# Mutating a minibinder against an Asp23/Gls24 family protein

The target is an Asp23/Gls24 family envelope stress response protein from an unclassified Curtobacterium.

Target sequence: MAHPDPRLRLALTEAAVRGLVRRAGDTMGGVVMGRCVLAGDLEQPGATVRIDVTAGLAYGEPAEPTAERLRRTVTETVQRHTGLVVEAVDVRFDDVYLP

Starting binder: SPSSSSSGEITASIDADGNLPWDPVPLYDKNGNPMYAEYELALSDGSPVTAENAEMFEADDFKADNEEELSEEARERAREAARKALEVLRAQ

Folding the sequences together gives this model.
Amino acid sequence: MAHPDPRLRLALTEAAVRGLVRRAGDTMGGVVMGRCVLAGDLEQPGATVRIDVTAGLAYGEPAEPTAERLRRTVTETVQRHTGLVVEAVDVRFDDVYLP
Amino acid sequence: SPSSSSSGEITASIDADGNLPWDPVPLYDKNGNPMYAEYELALSDGSPVTAENAEMFEADDFKADNEEELSEEARERAREAARKALEVLRAQ
């Protein structure tokens, strides 16, 4: 380096992680994602996060198996693309919709 | 275009005077002082963004830790730098 080289670190925002969660669930099928709340310290290396989501459940979809699939999908997507460690994903279905 | 063609890295660099060797994109604080010479995109765990990750995100998904210390112009230039960095990553 020929001069002082401080770097401006542009980090993923909490809103970006919420957006990723929403896209993962909406892409999965059988649900329409609602609110997403993240808890945890998202700014530290190796950070852990707890994720609370609400969603609409498609008419005819079995609630508990679909919730399990959504938890797994969100966990996998977030860990793969953000580097966060997902400690838990809590799913609440608060609506039923016709697909 | 600047003659420096070997900068295939994803990080945009500016010197302390707010100039790049070939594409000046200065970052300044609210008082007009230069703050940074280059940019780095980071995931939530601090690791650098890769080509795989770049497909999932847009420039507005990234912000500086000290956003409130940046001038409006510096914030806009950081956003533009993020956009260019993502374009480079996606082309890989």
């Amino acid at each position: 380096m020929a001069h002082p080289d401080p770097r401006l670190r542009l980090a993923l925002t909490e809103a970006a992680v919420r957006g990723l969660v929403r896209r993962a669930g909406d892409t999965m099928g059988g649900v329409v994602m609602g609110r997403c709340v993240l808890a945890g310290d998202l700014e530290q290396p190796g950070a852990t996060v707890r994720i609370d989501v609400t969603a609409g459940l498609a008419y005819g979809e079995p609630a508990e198996p679909t919730a399990e699939r959504l938890r797994r999908t969100v966990t996998e997507t977030v860990q793969r693309h953000t580097g966060l460690v997902v400690e838990a994903v809590d799913v609440r279905f608060d609506d039923v919709y016709l697909p | 275009s600047p003659s420096s063609s070997s900068s295939g890295e994803i990080t945009a660099s500016i010197d302390a005077d707010g100039n790049l060797p070939w594409d000046p994109v200065p970052l300044y604080d609210k008082n007009g002082n230069p703050m940074y010479a280059e940019y780095e995109l980071a995931l939530s765990d601090g690791s650098p963004v890769t080509a795989e990750n770049a497909e999932m995100f847009e420039a507005d998904d990234f912000k500086a830790d000290n956003e409130e210390e940046l001038s409006e112009e510096a914030r806009e230039r950081a956003r533009e730098a993020a956009r260019k960095a993502l374009e480079v990553l996606r082309a890989q």

Every structure and effect described here comes from computer prediction rather than measurement.

1. The first variant changes the binder's Ser4 to Leu, Ala42 to Val and Met56 to Gln. Ser4 has no steady contact, Ala42 pairs its backbone with target Leu10 and Leu12, and Met56 touches target Arg23 and His81. Relative to the starting design, the predicted interaction is far weaker. No reliable pose emerges, and no single mutation can be blamed.

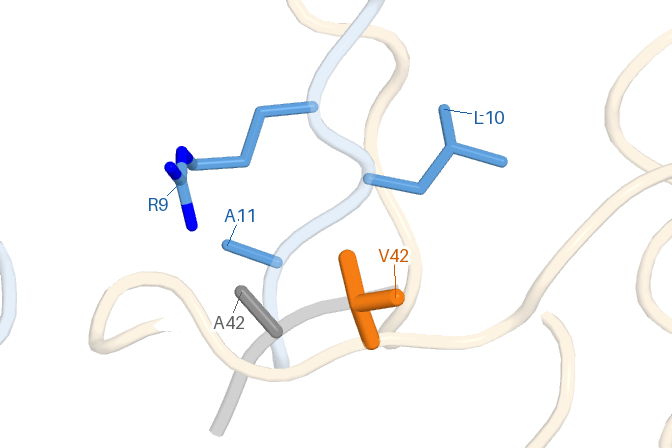
Ala42 to Val, overlaid on the earlier pose near target Arg9, Leu10 and Ala11, with the old side chain gray, the new one orange and the target's residues blue. The close-ups each come from a single predicted structure, whose polar contacts are dashed; a bond that most other predictions lack is treated as absent in the text.

2. Asn53, in the binder's first helix, grazes target Arg80 and His81. Mutating Asn53 to Phe is predicted to be strongly destabilizing for binding. The binder no longer docks convincingly, perhaps because a large ring does not fit this polar spot.

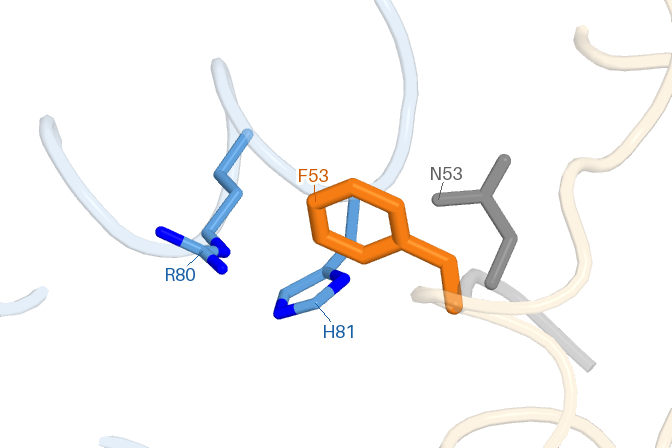
Asn53 to Phe, overlaid on the earlier pose beside target Arg80 and His81.

3. Next come Phe62 to Leu and Ala78 to Ile. The loop residue Phe62 lies across target Leu10, Ala11 and Leu12, while Ala78, in the second helix, brushes target Leu8 and Leu10. This variant is expected to bind much more loosely, and its placement is uncertain. Lost aromatic packing or crowding at position 78 could be responsible.

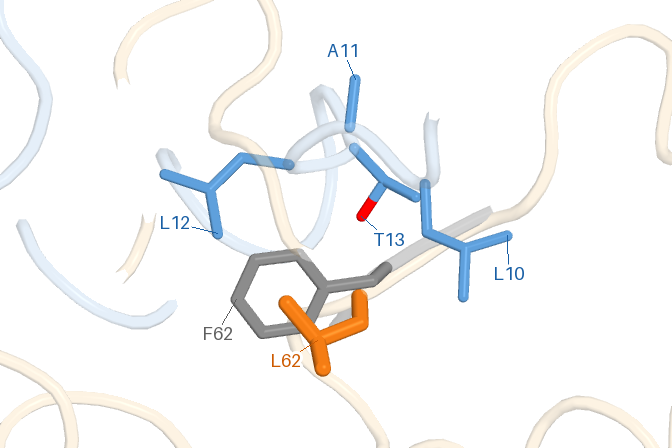
Phe62 to Leu, overlaid on the earlier pose along target Leu10 to Thr13.

4. Ser44, in a binder loop, forms a backbone hydrogen bond with target Thr82 and touches target Leu84. If Ser44 is mutated to Pro, the target should find the binder a looser partner. Proline reaches target Leu12, but the hydrogen bond disappears, as does the contact between binder Asp45 and target Gly83. Proline's lack of a backbone NH is a likely cause.

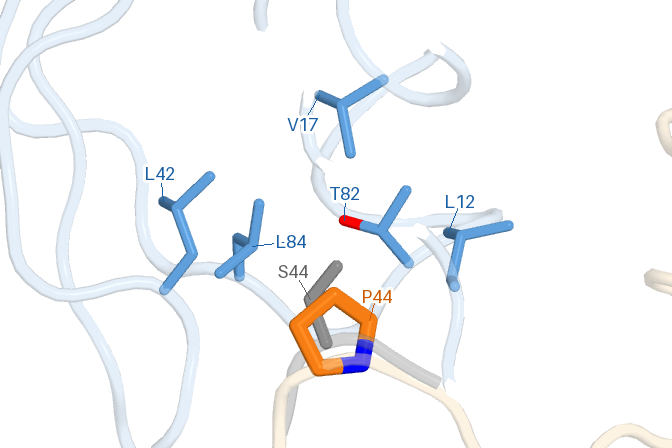
Ser44 to Pro among target Leu12, Thr82 and Leu84.

5. Ala82, in the binder's second helix, only just reaches target Leu10. When Ala82 to Leu is applied, predicted binding weakens sharply. The modelled complex is unreliable, and there may simply be no room for a longer side chain.

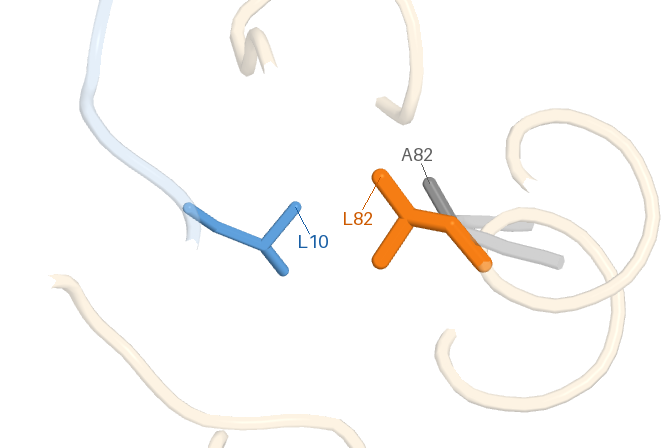
Ala82 to Leu near target Leu10.

6. Here we examine Asp45 to Glu, at a loop position resting against target Gly83. Predicted binding is greatly diminished, with no trustworthy pose. The charge is the same, so side-chain length may matter, though the contacts do not explain so large a drop.

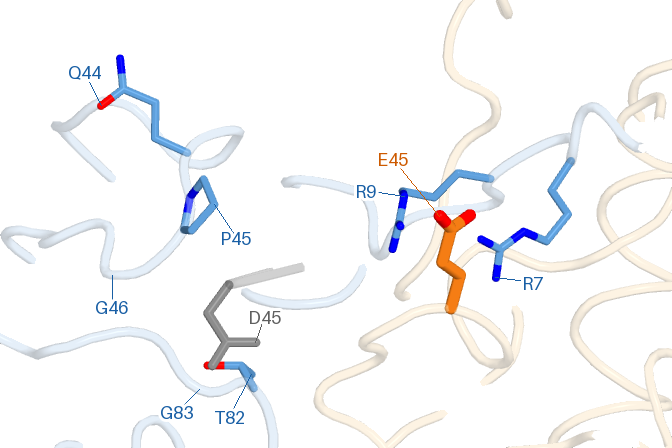
Asp45 to Glu, overlaid on the earlier pose near target Thr82 and Gly83.

7. The loop residue Ala64 touches target Leu8. Relative to the running best, still the starting design, Ala64 to Gln makes the predicted interaction weaker. Glutamine meets target Leu10 instead and the binder shifts, gaining a few contacts while its Tyr36 leaves target Pro6. A long polar side chain probably sits poorly among these leucines.

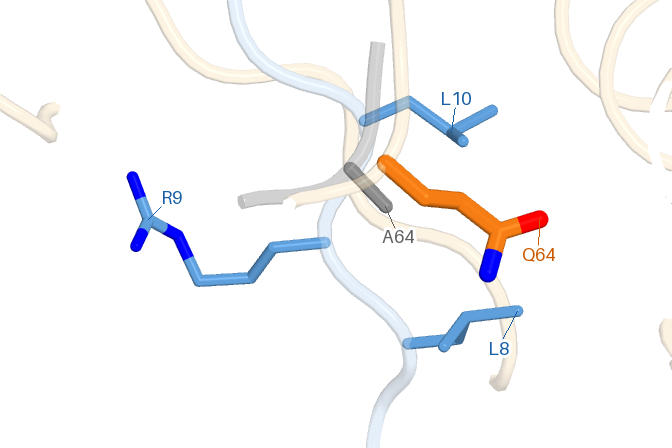
Ala64 to Gln beside target Leu8, Arg9 and Leu10.

8. This variant pairs Leu27 to Asp with Ala78 to Phe. Both original residues graze target Leu8, and Ala78 also brushes target Leu10. The computed verdict is destabilizing for binding. Phe78 settles against both leucines and hydrogen bonds appear elsewhere, but Asp27 has no steady contact. Putting a charge near a hydrophobic patch may outweigh those gains, or the ring itself may be too bulky.

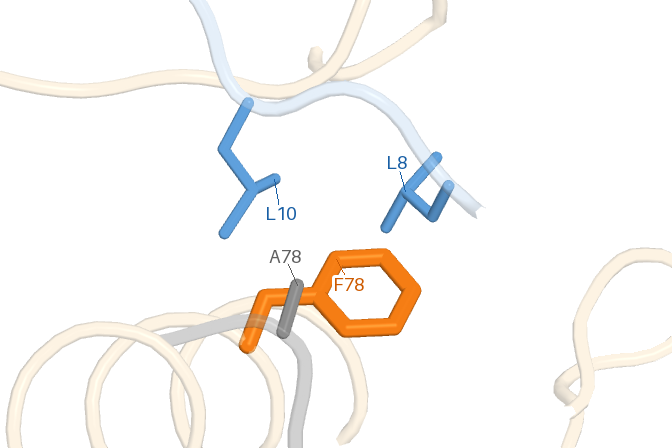
Ala78 to Phe next to target Leu8 and Leu10.

9. Now Leu43 changes to Lys, Glu52 to Arg and Phe62 to Tyr. Leu43 touches target Thr82, Glu52 forms a salt bridge with target Arg80, and Phe62 covers target Leu10 to Leu12. The variant is predicted to bind far more loosely and finds no dependable pose. Repulsion between Arg52 and the target's arginine is plausible, but any of the three could contribute.

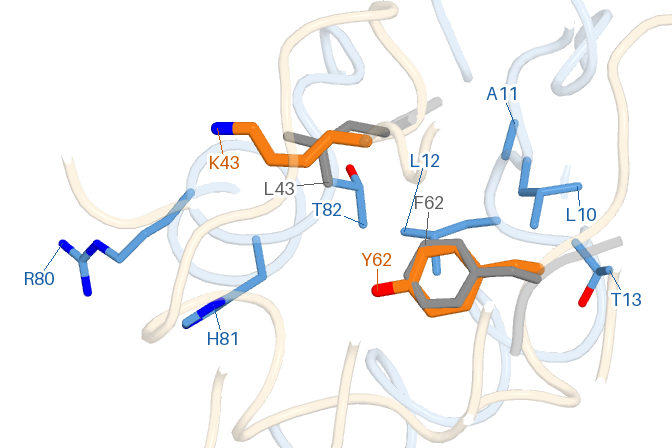
Phe62 to Tyr and Leu43 to Lys, with target Leu10 to Thr13 and Arg80 to Thr82.

10. Back at Ser44, with its backbone bond to target Thr82, the mutation is Ser44 to Gln. The target should find this a looser partner. Glutamine keeps only the contact with target Leu84. Like proline, it loses the hydrogen bond, suggesting that the loop depends on that link.

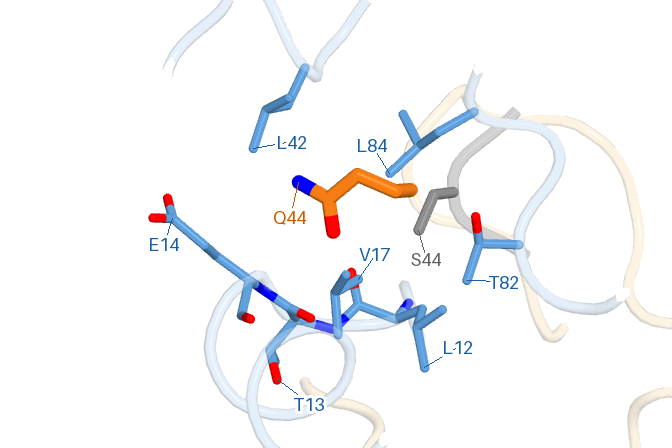
Ser44 to Gln near target Thr82 and Leu84.

11. This variant combines Glu38 to Gln, Ala42 to Val and Leu70 to Phe. Glu38, on the binder's second strand, forms a salt bridge with target Arg7 but lies near the like-charged target Asp5. Ala42 touches target Arg9 and pairs with the target's strand, while Leu70 has no steady contact. With all three applied, predicted binding strengthens, and this becomes the running best.
Gln38 gives up the salt bridge and hydrogen-bonds to target Asp5, Val42 keeps the backbone pairing and meets target Ala11, and Phe70 reaches target Leu8. Less repulsion and more hydrophobic packing may both help. Val42 was also in the first variant, so it is evidently tolerable in the right company.

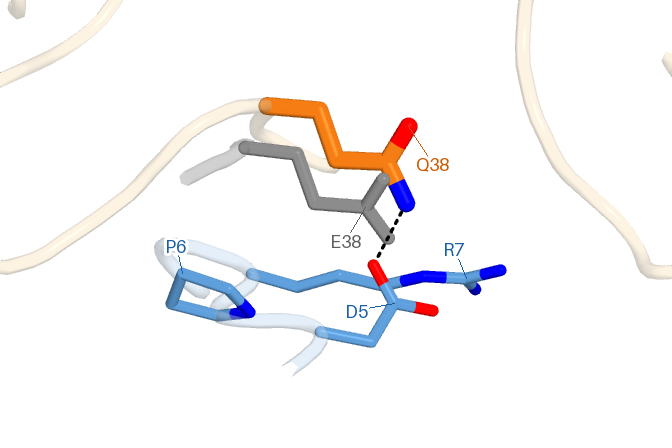
Glu38 to Gln beside target Asp5, Pro6 and Arg7.

12. Here we examine Gln38 to Arg with Phe70 to Trp. Gln38 bonds to target Asp5, and Phe70 leans on target Leu8. Predicted binding is essentially unaffected, and neither mutation is kept. Arg38 pairs its backbone with target Pro6 and Leu8 but brings positive charge near target Arg7, while Trp70 still touches that leucine. Small gains and losses seem to cancel.

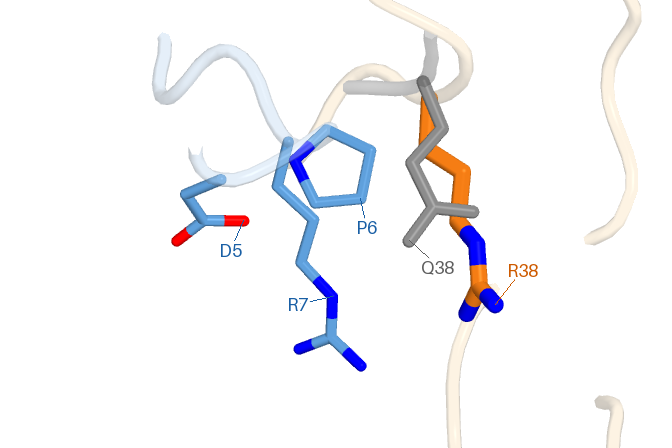
Gln38 to Arg beside target Asp5, Pro6 and Arg7.

13. Tyr39, on the pairing strand, rests against target Leu8. Relative to the running best, Tyr39 to Ile makes the predicted interaction stronger, and it is carried forward. Isoleucine touches both Leu8 and Leu10 of the target, although binder Met56 loses contact with target Leu20. A branched, strand-favoring side chain probably fits the two leucines better than a ring.

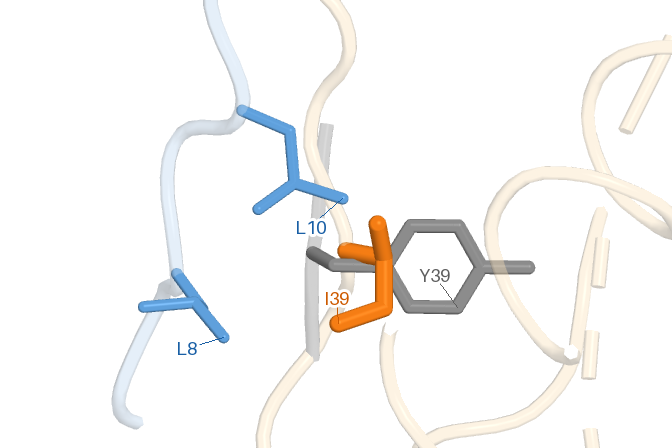
Tyr39 to Ile against target Leu8 and Leu10.

14. The loop residue Asp65 has no steady contact with the target. Asp65 to Glu is computed to be neutral for binding and is not kept. The longer side chain only skims target Arg9, apparently too lightly to matter.

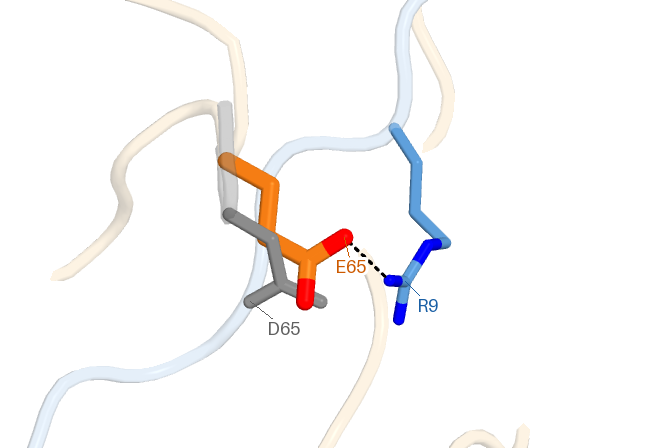
Asp65 to Glu near target Arg9.

15. Next are Gln38 to Glu and Asp45 to Thr. In the running best, Gln38 pairs its backbone with target Pro6 and Leu8, and Asp45 touches target Gly83. This variant is expected to bind much more loosely. Glu38 regains the salt bridge with target Arg7 but drops the bond to Pro6. Thr45 still touches Gly83, yet neighboring Ser44 lets go of target Thr82. Disturbing that loop may be the problem, though the two mutations cannot be separated.

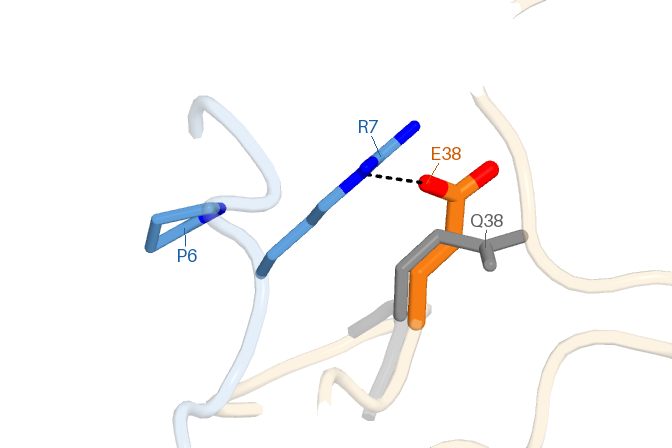
Gln38 to Glu beside target Pro6 and Arg7.

16. This variant joins Ala37 to Val with Ser44 to Thr. Ala37, on the pairing strand, grazes target Pro6 and Leu8, while Ser44 holds target Thr82 and touches target Leu84. The target should find this a tighter partner, and it becomes the running best. Val37 now packs against Pro6 and Leu8. Thr44 keeps the backbone bond to Thr82, adds a second from its hydroxyl and reaches target Leu12. Binder Asp17 and Asn19 also engage the target's N-terminal loop. Both mutations plausibly fill small gaps without breaking the backbone pairing.

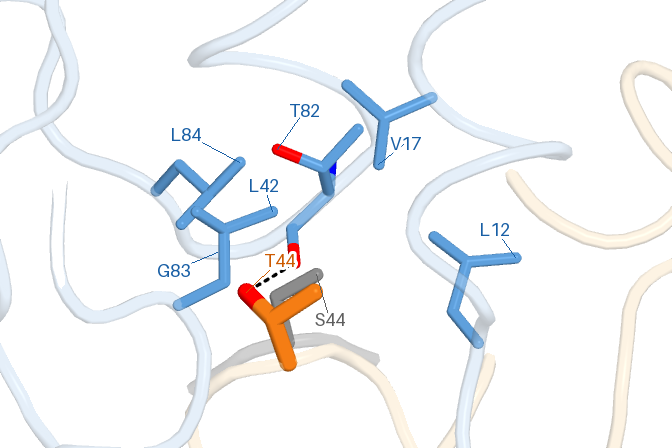
Ser44 to Thr among target Leu12, Thr82 and Leu84.

17. Glu40, on the same strand, lies against target Arg7 and Arg9, forming a salt bridge with Arg7. When Glu40 to Tyr is applied, predicted binding weakens greatly. Tyrosine retains the packing and backbone bonds, but the salt bridge goes, and binder residues 17 to 19 lose their hold on the target's N-terminal end. These arginines appear to need a negative partner.

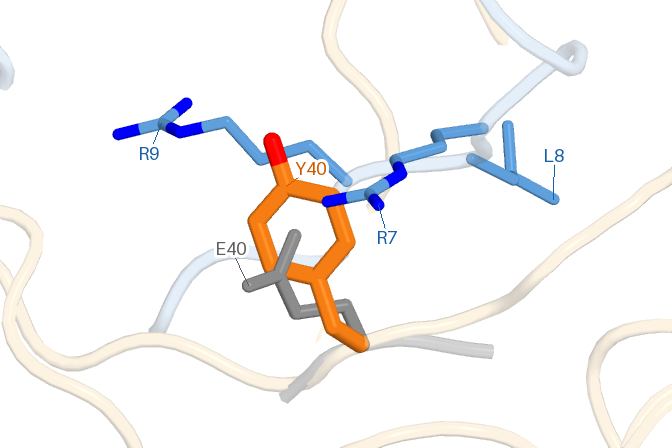
Glu40 to Tyr over target Arg7, Leu8 and Arg9.

The best design overall is variant 16, which carries Ala37 to Val, Glu38 to Gln, Tyr39 to Ile, Ala42 to Val, Ser44 to Thr and Leu70 to Phe. It has a confidently modelled interface and is predicted to bind far better than the start.

Final binder: SPSSSSSGEITASIDADGNLPWDPVPLYDKNGNPMYVQIELVLTDGSPVTAENAEMFEADDFKADNEEEFSEEARERAREAARKALEVLRAQ

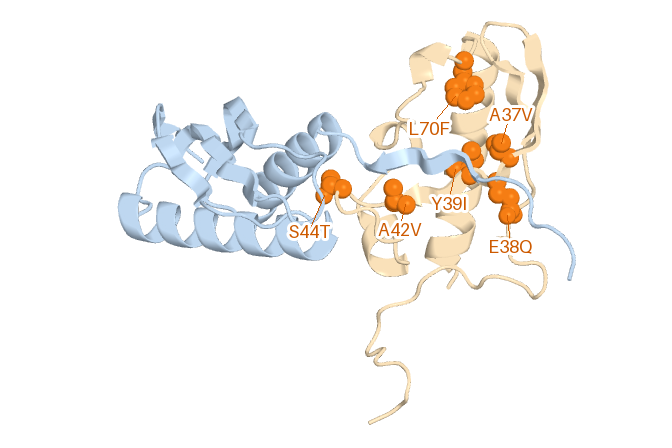
The whole final complex, with the target pale blue, the binder pale orange and side chains that differ from the start as orange spheres.

For this target, the predictions favor a binder strand, residues 37 to 42, paired backbone to backbone with target Pro6 through Leu12. They favor branched hydrophobic side chains at binder positions 37, 39 and 42, an acid at 40 facing the target's arginines, and neutral Gln over Glu at 38. The best design also covers the target's leucines with Phe57, Phe62 and Phe70, and pairs Glu52 with target Arg80. In the loop after the strand, a small hydroxyl-bearing residue at 44 preserves the bond to target Thr82, and Asp45 is best left alone. The predictions argue against Pro or Gln at 44, removing the charge at 40, and the larger side chains tried at 53, 64 and 82.